Student: The target is a DUF3862 domain-containing protein from Eubacteriaceae, with this sequence: MTKAQYDKITNGMTYDQVKQIIGSDGSKLSESTYKDAQGNTVNVQIFYWQGNGSSDSNANITFQGNTVASKSSYGLK

The starting binder is a nanobody: EVQLQASGGGLVQAGGSLRLSCAASRSVSSMIPVGWYRQAPGKQRELVASIFGSGDTFYPDSVKGRFAISRDNAENTVYLQMNSLKPEDTAVYYCNTHRSPNEEFWGQGTQVTVSS

Backbone model:
Amino acid sequence: MTKAQYDKITNGMTYDQVKQIIGSDGSKLSESTYKDAQGNTVNVQIFYWQGNGSSDSNANITFQGNTVASKSSYGLK
Amino acid sequence: EVQLQASGGGLVQAGGSLRLSCAASRSVSSMIPVGWYRQAPGKQRELVASIFGSGDTFYPDSVKGRFAISRDNAENTVYLQMNSLKPEDTAVYYCNTHRSPNEEFWGQGTQVTVSS
Repeated sequence: MTKAQYDKITNGMTYDQVKQIIGSDGSKLSESTYKDAQGNTVNVQIFYWQGNGSSDSNANITFQGNTVASKSSYGLK
Repeated sequence: EVQLQASGGGLVQAGGSLRLSCAASRSVSSMIPVGWYRQAPGKQRELVASIFGSGDTFYPDSVKGRFAISRDNAENTVYLQMNSLKPEDTAVYYCNTHRSPNEEFWGQGTQVTVSS
């Protein structure tokens, strides 16, 4: 993943929209669920992508309710 | 191999606070991201906080505003501050990290019990 690709990712996007921007699947680091106040099951997932910088460069995209809730990156170019 | 040690659990009344610690056997910078999870009997394991190498954090809506994750790189330790605790927060709390997508490490759990 490049910095330009990362910068295009915004809250509310689906996984498939994120995958279209990046051009590849991420690696799932975390998947869990919780019950909201209405009793609905909400899924939370964290996906990892290798960055295009050093070997440590990466990005993590977190999905809550199947849409992007947050993102974080390290060392992208 | 990374070893993780979670501690700081205990019994607390509803509305109270606890601070959990996750100490790592190696530098915290090599264990990105770090996550806190909880599991109550008969329930699935639930993510409650993550901190990434950048220092960015994430909280599911179930605990957002009540829990805070932080990191002390000098002590190789990640903390979970839990405020406004409710009986439904009762669970065994675990920390984990990844060195790579395929290198996941889990700590031993610490019991948190919130009485009404």

Where does it sit?

Tutor: It lies across the target's β-strands. Numbering each chain sequentially, without an antibody scheme, CDR2 covers target Ile46, Thr62 and Ser72, CDR1 and CDR3 meet target Leu29, and the framework reaches target Tyr34 and Gln64. All structures and effects on binding here are computed predictions, presumably reasonable guesses, and none is measured.

Student: The first step puts valine in place of binder Ser50, which only grazes target Ile46. What happens?

Tutor: The modelled interface improves, and this becomes the incumbent, the design that further edits build on. Val50 rests against target Ile46, and binder Phe58 gains contact with target Ala69. A branched hydrocarbon probably suits the neighbouring isoleucine better than a small hydroxyl does.

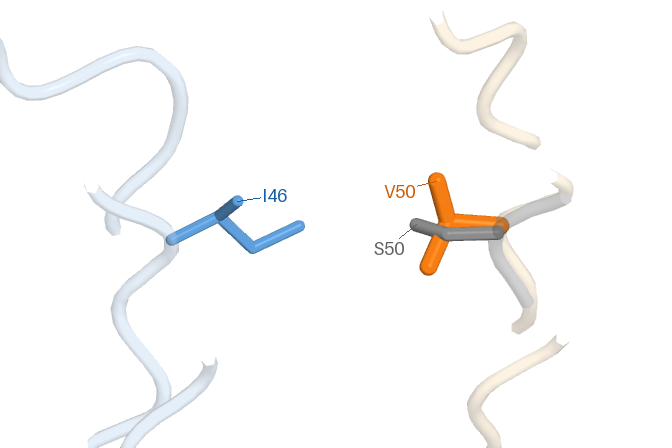
Valine in place of Ser50 beside target Ile46, with the old side chain gray, the new one orange and target residues blue. Here and below, any dashes link polar atoms that lie close in one sampled model; the text follows the consensus of the predictions, so the two can differ.

Student: What about glycine in place of both Ser54 and Ser100? Ser54 hydrogen-bonds to target Ser72, while Ser100 has no stable partner.

Tutor: Predicted affinity holds level, so the incumbent stays. Neither glycine keeps a contact, and binder Met31 and Pro101 part from target Asp56 and Ser27, respectively. The Ser54 hydrogen bond seems dispensable.

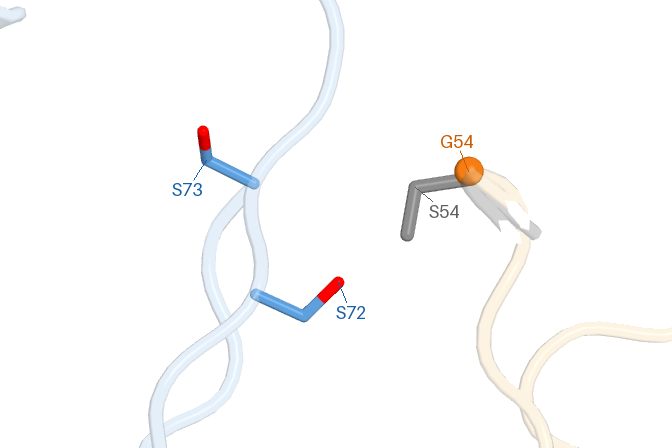
Glycine in place of Ser54, near target Ser72 and Ser73.

Student: And arginine in place of Gly53, which has no lasting contact with the target?

Tutor: Predicted affinity rises, and the edit is kept. Arg53 lies against target Tyr74 and Asp56, forming a salt bridge with the latter. The added reach and paired charges likely outweigh the contacts lost, binder Met31 with target Asp56 and binder Phe58 with target Val44. Binder Ile32 also picks up target Tyr48.

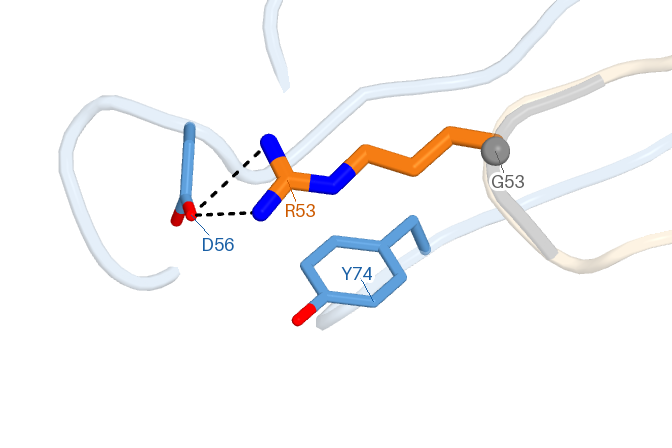
Arginine in place of Gly53, with target Asp56 and Tyr74.

Student: In CDR3, His98 leans on target Leu29. How does tyrosine in place of His98 fare?

Tutor: The modelled interface is about as good as before, and histidine stays. Tyrosine touches the same leucine and hydrogen-bonds to its backbone, as histidine does in the starting design, so the two rings probably do the same job.

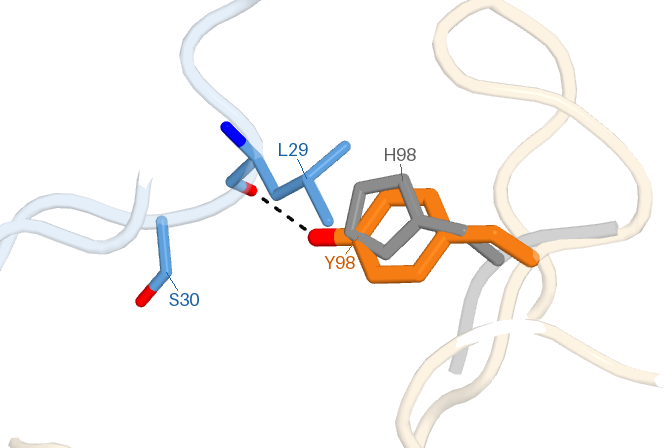
Tyrosine in place of His98, beside target Leu29 and Ser30.

Student: Next come glycine in place of Ser54 and glutamate in place of binder Asp56. Both old residues hydrogen-bond to target Ser72, and the aspartate also presses against it.

Tutor: Predicted affinity is essentially unchanged, and neither edit is kept. Glu56 still lies against target Ser72, while Gly54 only brushes it and Ser73. Both hydrogen bonds vanish, suggesting that they add little, perhaps because water can replace them.

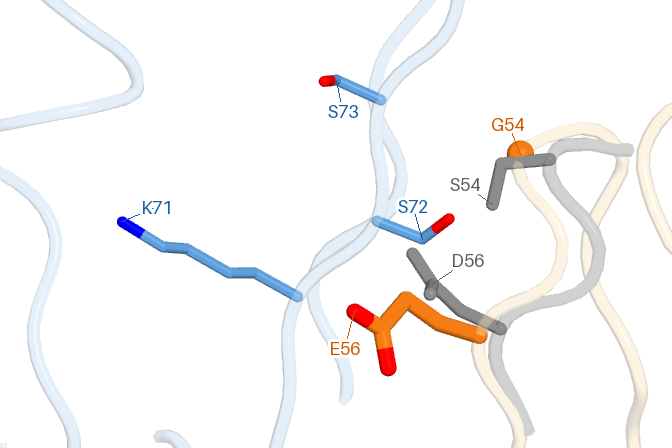
Glutamate in place of binder Asp56 and glycine in place of Ser54, with target Lys71, Ser72 and Ser73.

Student: What of aspartate in place of Phe58, with serine in place of Pro101? The ring covers target Thr62, Gln64 and Ala69, and the proline meets target Ser27 and Tyr48.

Tutor: The modelled interface deteriorates sharply, so both are dropped. Asp58 hydrogen-bonds to target Ser70 but loses the ring's contacts, and Ser101 retains only target Tyr48. Binder Asp61 also loses its hydrogen bonds to target Gln64. Trading a broad ring for a small charge is a plausible cause, though this step cannot separate the edits.

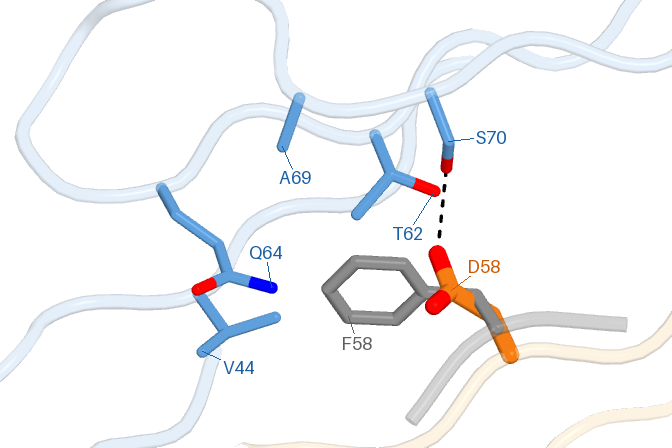
Aspartate in place of Phe58, among target Val44, Thr62, Gln64, Ala69 and Ser70.

Student: And glycine in place of Phe58 alone, over that same patch?

Tutor: Predicted affinity falls steeply, and phenylalanine stays. Glycine makes no stable contact, binder Asp61 again loses its bonds to target Gln64, and binder Ser62 leaves target Tyr34. This isolates position 58, whose ring appears both to cover the strands and to hold the adjoining framework against them.

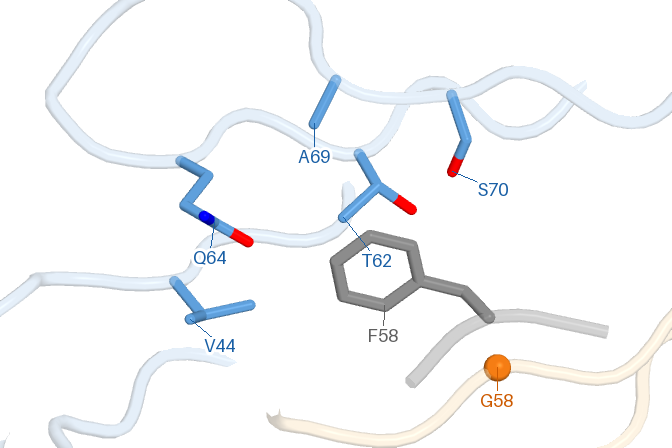
Glycine in place of Phe58, with target Val44, Thr62, Gln64, Ala69 and Ser70.

Student: Now take leucine in place of Val50 and phenylalanine in place of Arg53. Valine touches target Ile46, and arginine engages target Asp56 and Tyr74.

Tutor: There is a large fall in predicted affinity, and the incumbent stands. Leu50 still meets target Ile46 and Phe53 meets target Tyr74, but the salt bridge is gone. Binder Phe52 loses target Ile46, and binder Asp61 loses a bond to target Gln64. The missing charge, crowding by leucine, or both could be responsible.

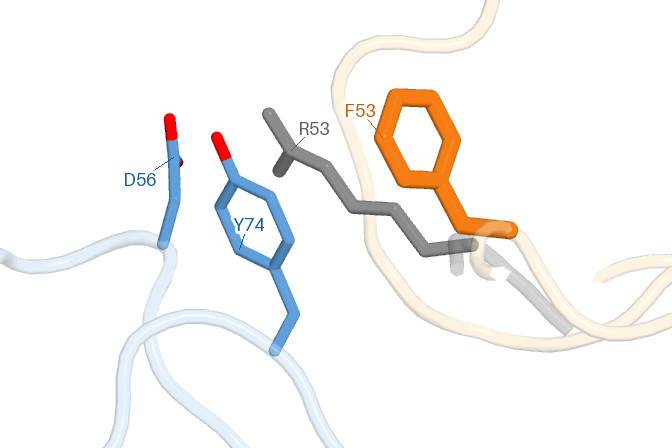
Phenylalanine in place of Arg53, beside target Asp56 and Tyr74.

Student: How about serine in place of binder Asp56, which bonds to target Ser72, plus leucine in place of Phe58, which covers target Thr62, Gln64 and Ala69?

Tutor: The modelled interface deteriorates badly, and the pair is discarded. Ser56 only skims target Ser72, as Leu58 does target Val44, Thr62 and Ser70. Binder Asp61 loses its bonds to target Gln64, and binder Glu46 leaves target Tyr34. Leucine may lack the ring's flat breadth, although the serine could contribute.

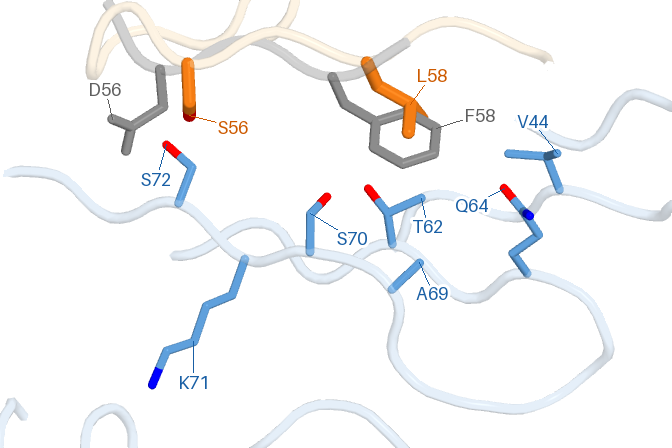
Leucine in place of Phe58 and serine in place of binder Asp56, with target residues including Thr62, Gln64 and Ser72.

Student: In CDR1, Ile32 rests on target Tyr48. What does threonine in place of Ile32 do?

Tutor: It leaves predicted affinity about where it is, so isoleucine stays. Thr32 gives up the tyrosine and lightly touches target Asn58 and Asn60. Meanwhile binder Arg53 gains a hydrogen bond to target Tyr74 and binder Pro60 reaches target Val44, which may compensate.

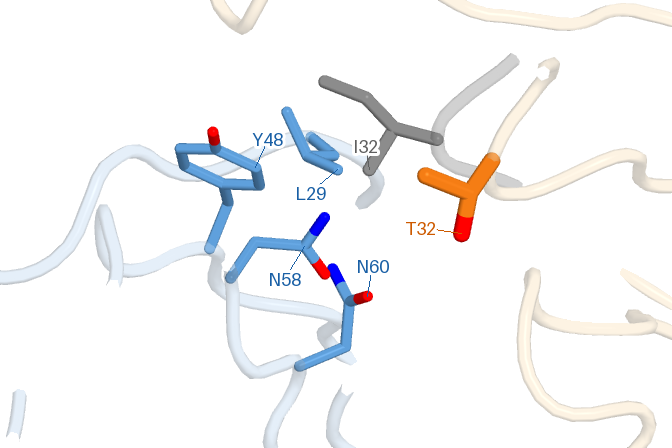
Threonine in place of Ile32, near target Leu29, Tyr48, Asn58 and Asn60.

Student: Then valine in place of Pro33 and threonine in place of Val34? The proline sits against target Leu29, and Val34 has no regular partner on the target.

Tutor: The modelled interface improves, and both edits join the incumbent. Val33 only grazes target Leu29 and Thr34 makes no stable contact, so their own contacts don't explain it. Farther away, binder Pro60 and Asp61 settle against target Val44 and Gln64, while binder Pro101 leaves target Ser27. The nanobody may sit a little differently, but neither edit can be credited alone.

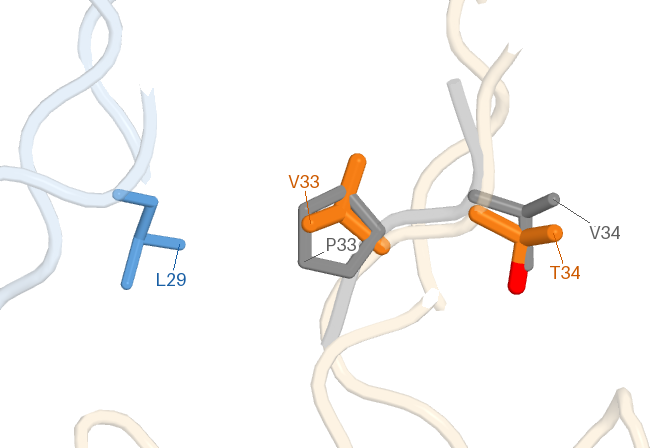
Valine in place of Pro33 and threonine in place of Val34, with target Leu29.

Student: Phe58 now touches target Val44 as well as Thr62, Gln64 and Ala69, and Pro101 touches target Tyr48. What follows from leucine in place of Phe58 with isoleucine in place of Pro101?

Tutor: Predicted affinity falls a long way, and neither is kept. Ile101 reaches target Ser27 and Tyr48. Leu58 meets target Ile46 and Thr62 but abandons the rest of the ring's patch. Binder Pro60 loses target Val44, and the bonds from binder Asp61 to target Gln64 break, echoing earlier replacements of Phe58 and pointing to that position.

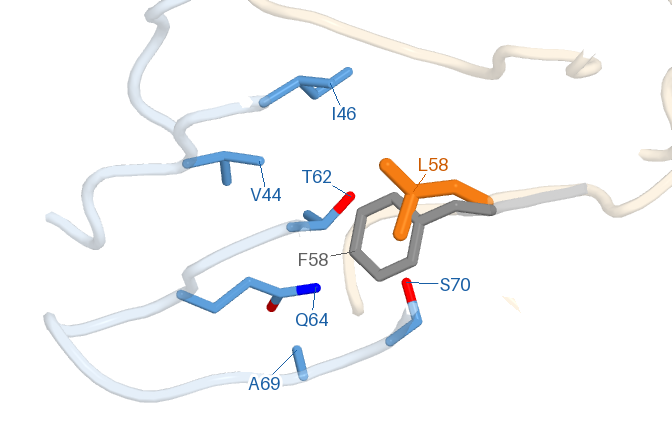
Leucine in place of Phe58, among target Val44, Ile46, Thr62, Gln64, Ala69 and Ser70.

Student: Consider proline in place of Arg53 and alanine in place of binder Asp56. The arginine contacts the target's Asp56 and Tyr74, and the binder's aspartate bonds to target Ser72.

Tutor: Together they make the modelled interface deteriorate severely, so the incumbent remains. Pro53 scarcely reaches target Asn60, and Ala56 scarcely reaches target Ser72. Since the aspartate's hydrogen bond seems expendable in an earlier step, losing arginine's contacts is the likelier cause, and proline may also strain the loop.

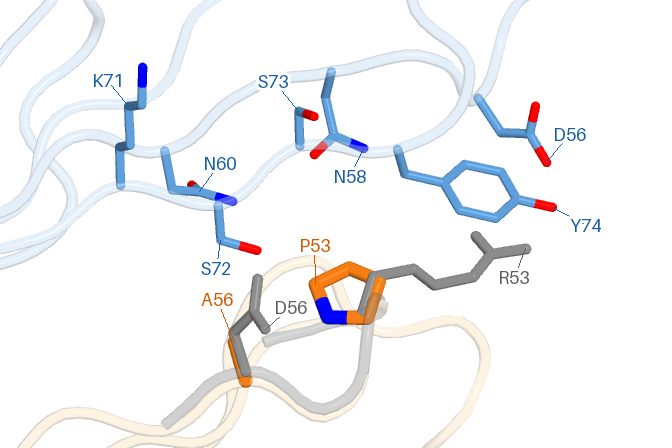
Proline in place of Arg53 and alanine in place of binder Asp56, with target residues including Asp56, Asn60, Ser72 and Tyr74.

Student: What about valine in place of Pro101, which lies against target Tyr48?

Tutor: Predicted affinity hardly moves, and proline stays. Valine keeps that contact and adds target Ser27, which apparently offers little.

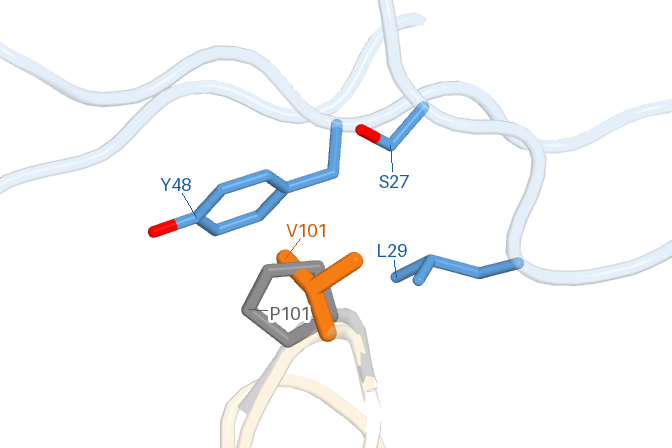
Valine in place of Pro101, near target Ser27, Leu29 and Tyr48.

Student: And phenylalanine in place of Ser54, with leucine in place of Phe58? The serine bonds to target Ser72, and the existing ring spans target Val44, Thr62, Gln64 and Ala69.

Tutor: The modelled interface deteriorates greatly, and both are set aside. Phe54 meets target Tyr74 while binder Arg53 loses it, and Leu58 holds only target Thr62. Target Ser72 also loses its contact with binder Phe52 and its bond to binder Asp56. The new ring may compete with arginine, on top of the poorer coverage at 58.

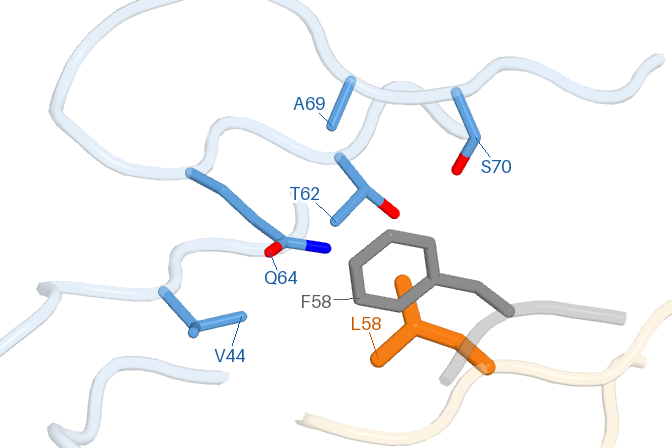
Leucine in place of Phe58, with target Val44, Thr62, Gln64, Ala69 and Ser70.

Student: In the incumbent, His98 touches target Leu29 and bonds to its backbone. How does isoleucine in place of His98 compare?

Tutor: The two come out about even in predicted affinity, so histidine remains. Isoleucine keeps the leucine contact without the hydrogen bond, and binder Pro101 regains target Ser27. Nonpolar contact seems sufficient here.

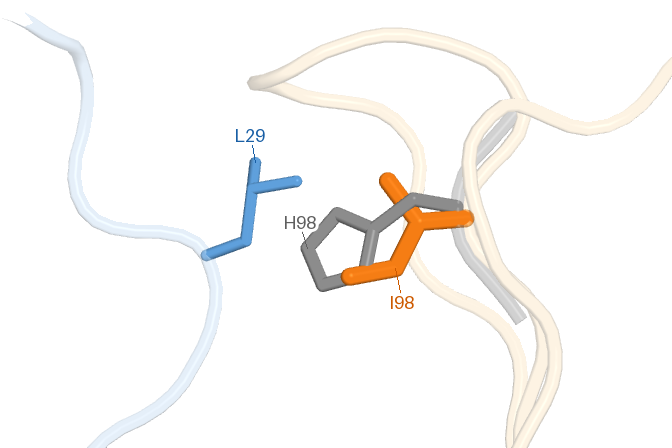
Isoleucine in place of His98, beside target Leu29.

Student: Next are lysine in place of Ile32, which touches target Tyr48, and asparagine in place of binder Asp56, which bonds to target Ser72. What is the result?

Tutor: Predicted affinity falls, and the pair is dropped. Lys32 contacts target Tyr48 and Asn58 and forms a salt bridge with target Asp56, while binder Asn56 touches target Ser72 without bonding. These contacts don't readily explain the fall. Possibly lysine is costly to bury when binder Arg53 already pairs with that aspartate, or removing the binder's negative charge matters.

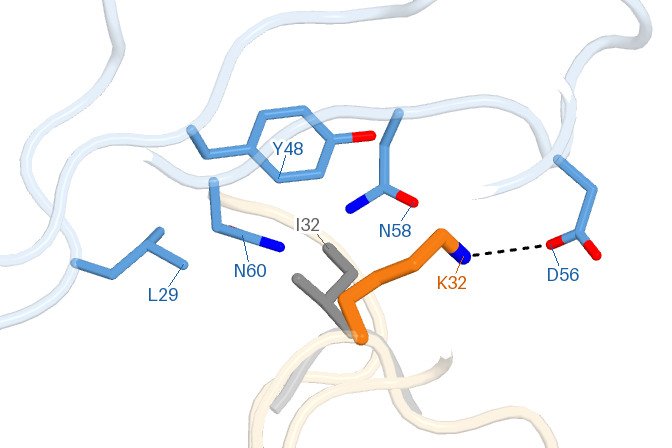
Lysine in place of Ile32, with target Leu29, Tyr48, Asp56, Asn58 and Asn60.

Student: What does serine in place of Pro101 do on its own, where proline meets target Tyr48?

Tutor: The modelled interface is neither better nor worse to speak of, and the incumbent stays. Serine preserves the tyrosine contact. That suggests the aspartate at 58 drives the earlier loss involving this serine, although the incumbent has since changed.

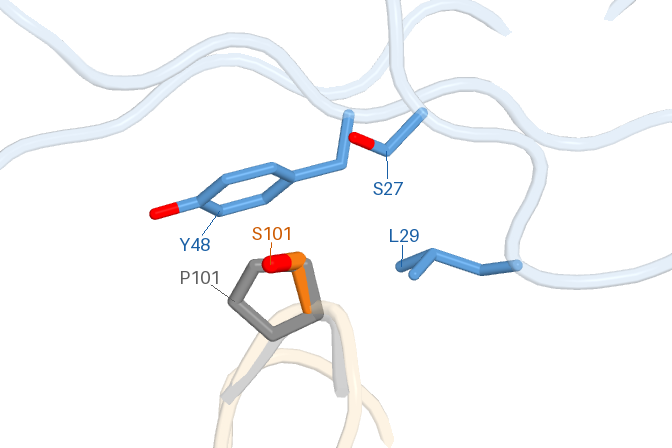
Serine in place of Pro101, near target Ser27, Leu29 and Tyr48.

Student: And phenylalanine in place of Pro101, against that same tyrosine?

Tutor: Predicted affinity is again steady, so proline is retained. The ring touches target Ser27 and Tyr48. This position probably lies at an open edge, with room for different side chains and little reward for bulk.

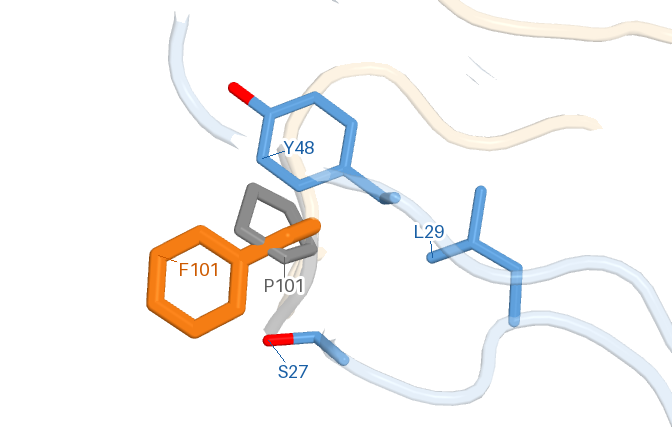
Phenylalanine in place of Pro101, beside target Ser27, Leu29 and Tyr48.

Student: Which design is best overall?

Tutor: The incumbent, with valine in place of Pro33, threonine in place of Val34, valine in place of Ser50 and arginine in place of Gly53. Its modelled interface is greatly improved over the start, and its sequence is: EVQLQASGGGLVQAGGSLRLSCAASRSVSSMIVTGWYRQAPGKQRELVAVIFRSGDTFYPDSVKGRFAISRDNAENTVYLQMNSLKPEDTAVYYCNTHRSPNEEFWGQGTQVTVSS

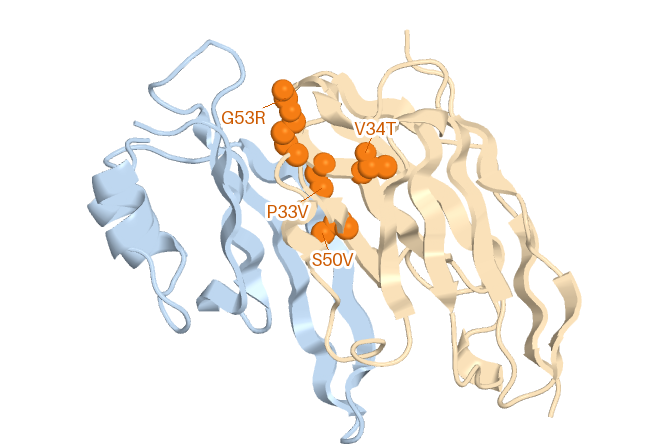
The whole final complex, with the target pale blue, the binder pale orange and the side chains that differ from the start as orange spheres.

Student: So what does this target want from a binder?

Tutor: The predictions favor a CDR2 that fits closely over the strands. The clearest preference is for Phe58, a broad aromatic ring on target Val44, Thr62, Gln64 and Ala69, with nearby binder Asp61 bonding to target Gln64. They also favor a compact hydrophobic residue at binder position 50 against target Ile46, and a long, positive arginine at 53 against target Asp56 and Tyr74. Binder Val33 and Thr34 are favored as a pair, for unclear reasons.

Binder positions 98 and 101 tolerate varied side chains that keep touching target Leu29 and Tyr48, respectively, and the hydrogen bonds to target Ser72 look optional. The predictions argue against replacing Phe58 with something smaller or charged, and against giving up Arg53, although leucine and aspartate at 58 and both replacements of Arg53 appear only alongside other edits. They also caution against assuming that an extra contact, even a salt bridge, will raise predicted affinity.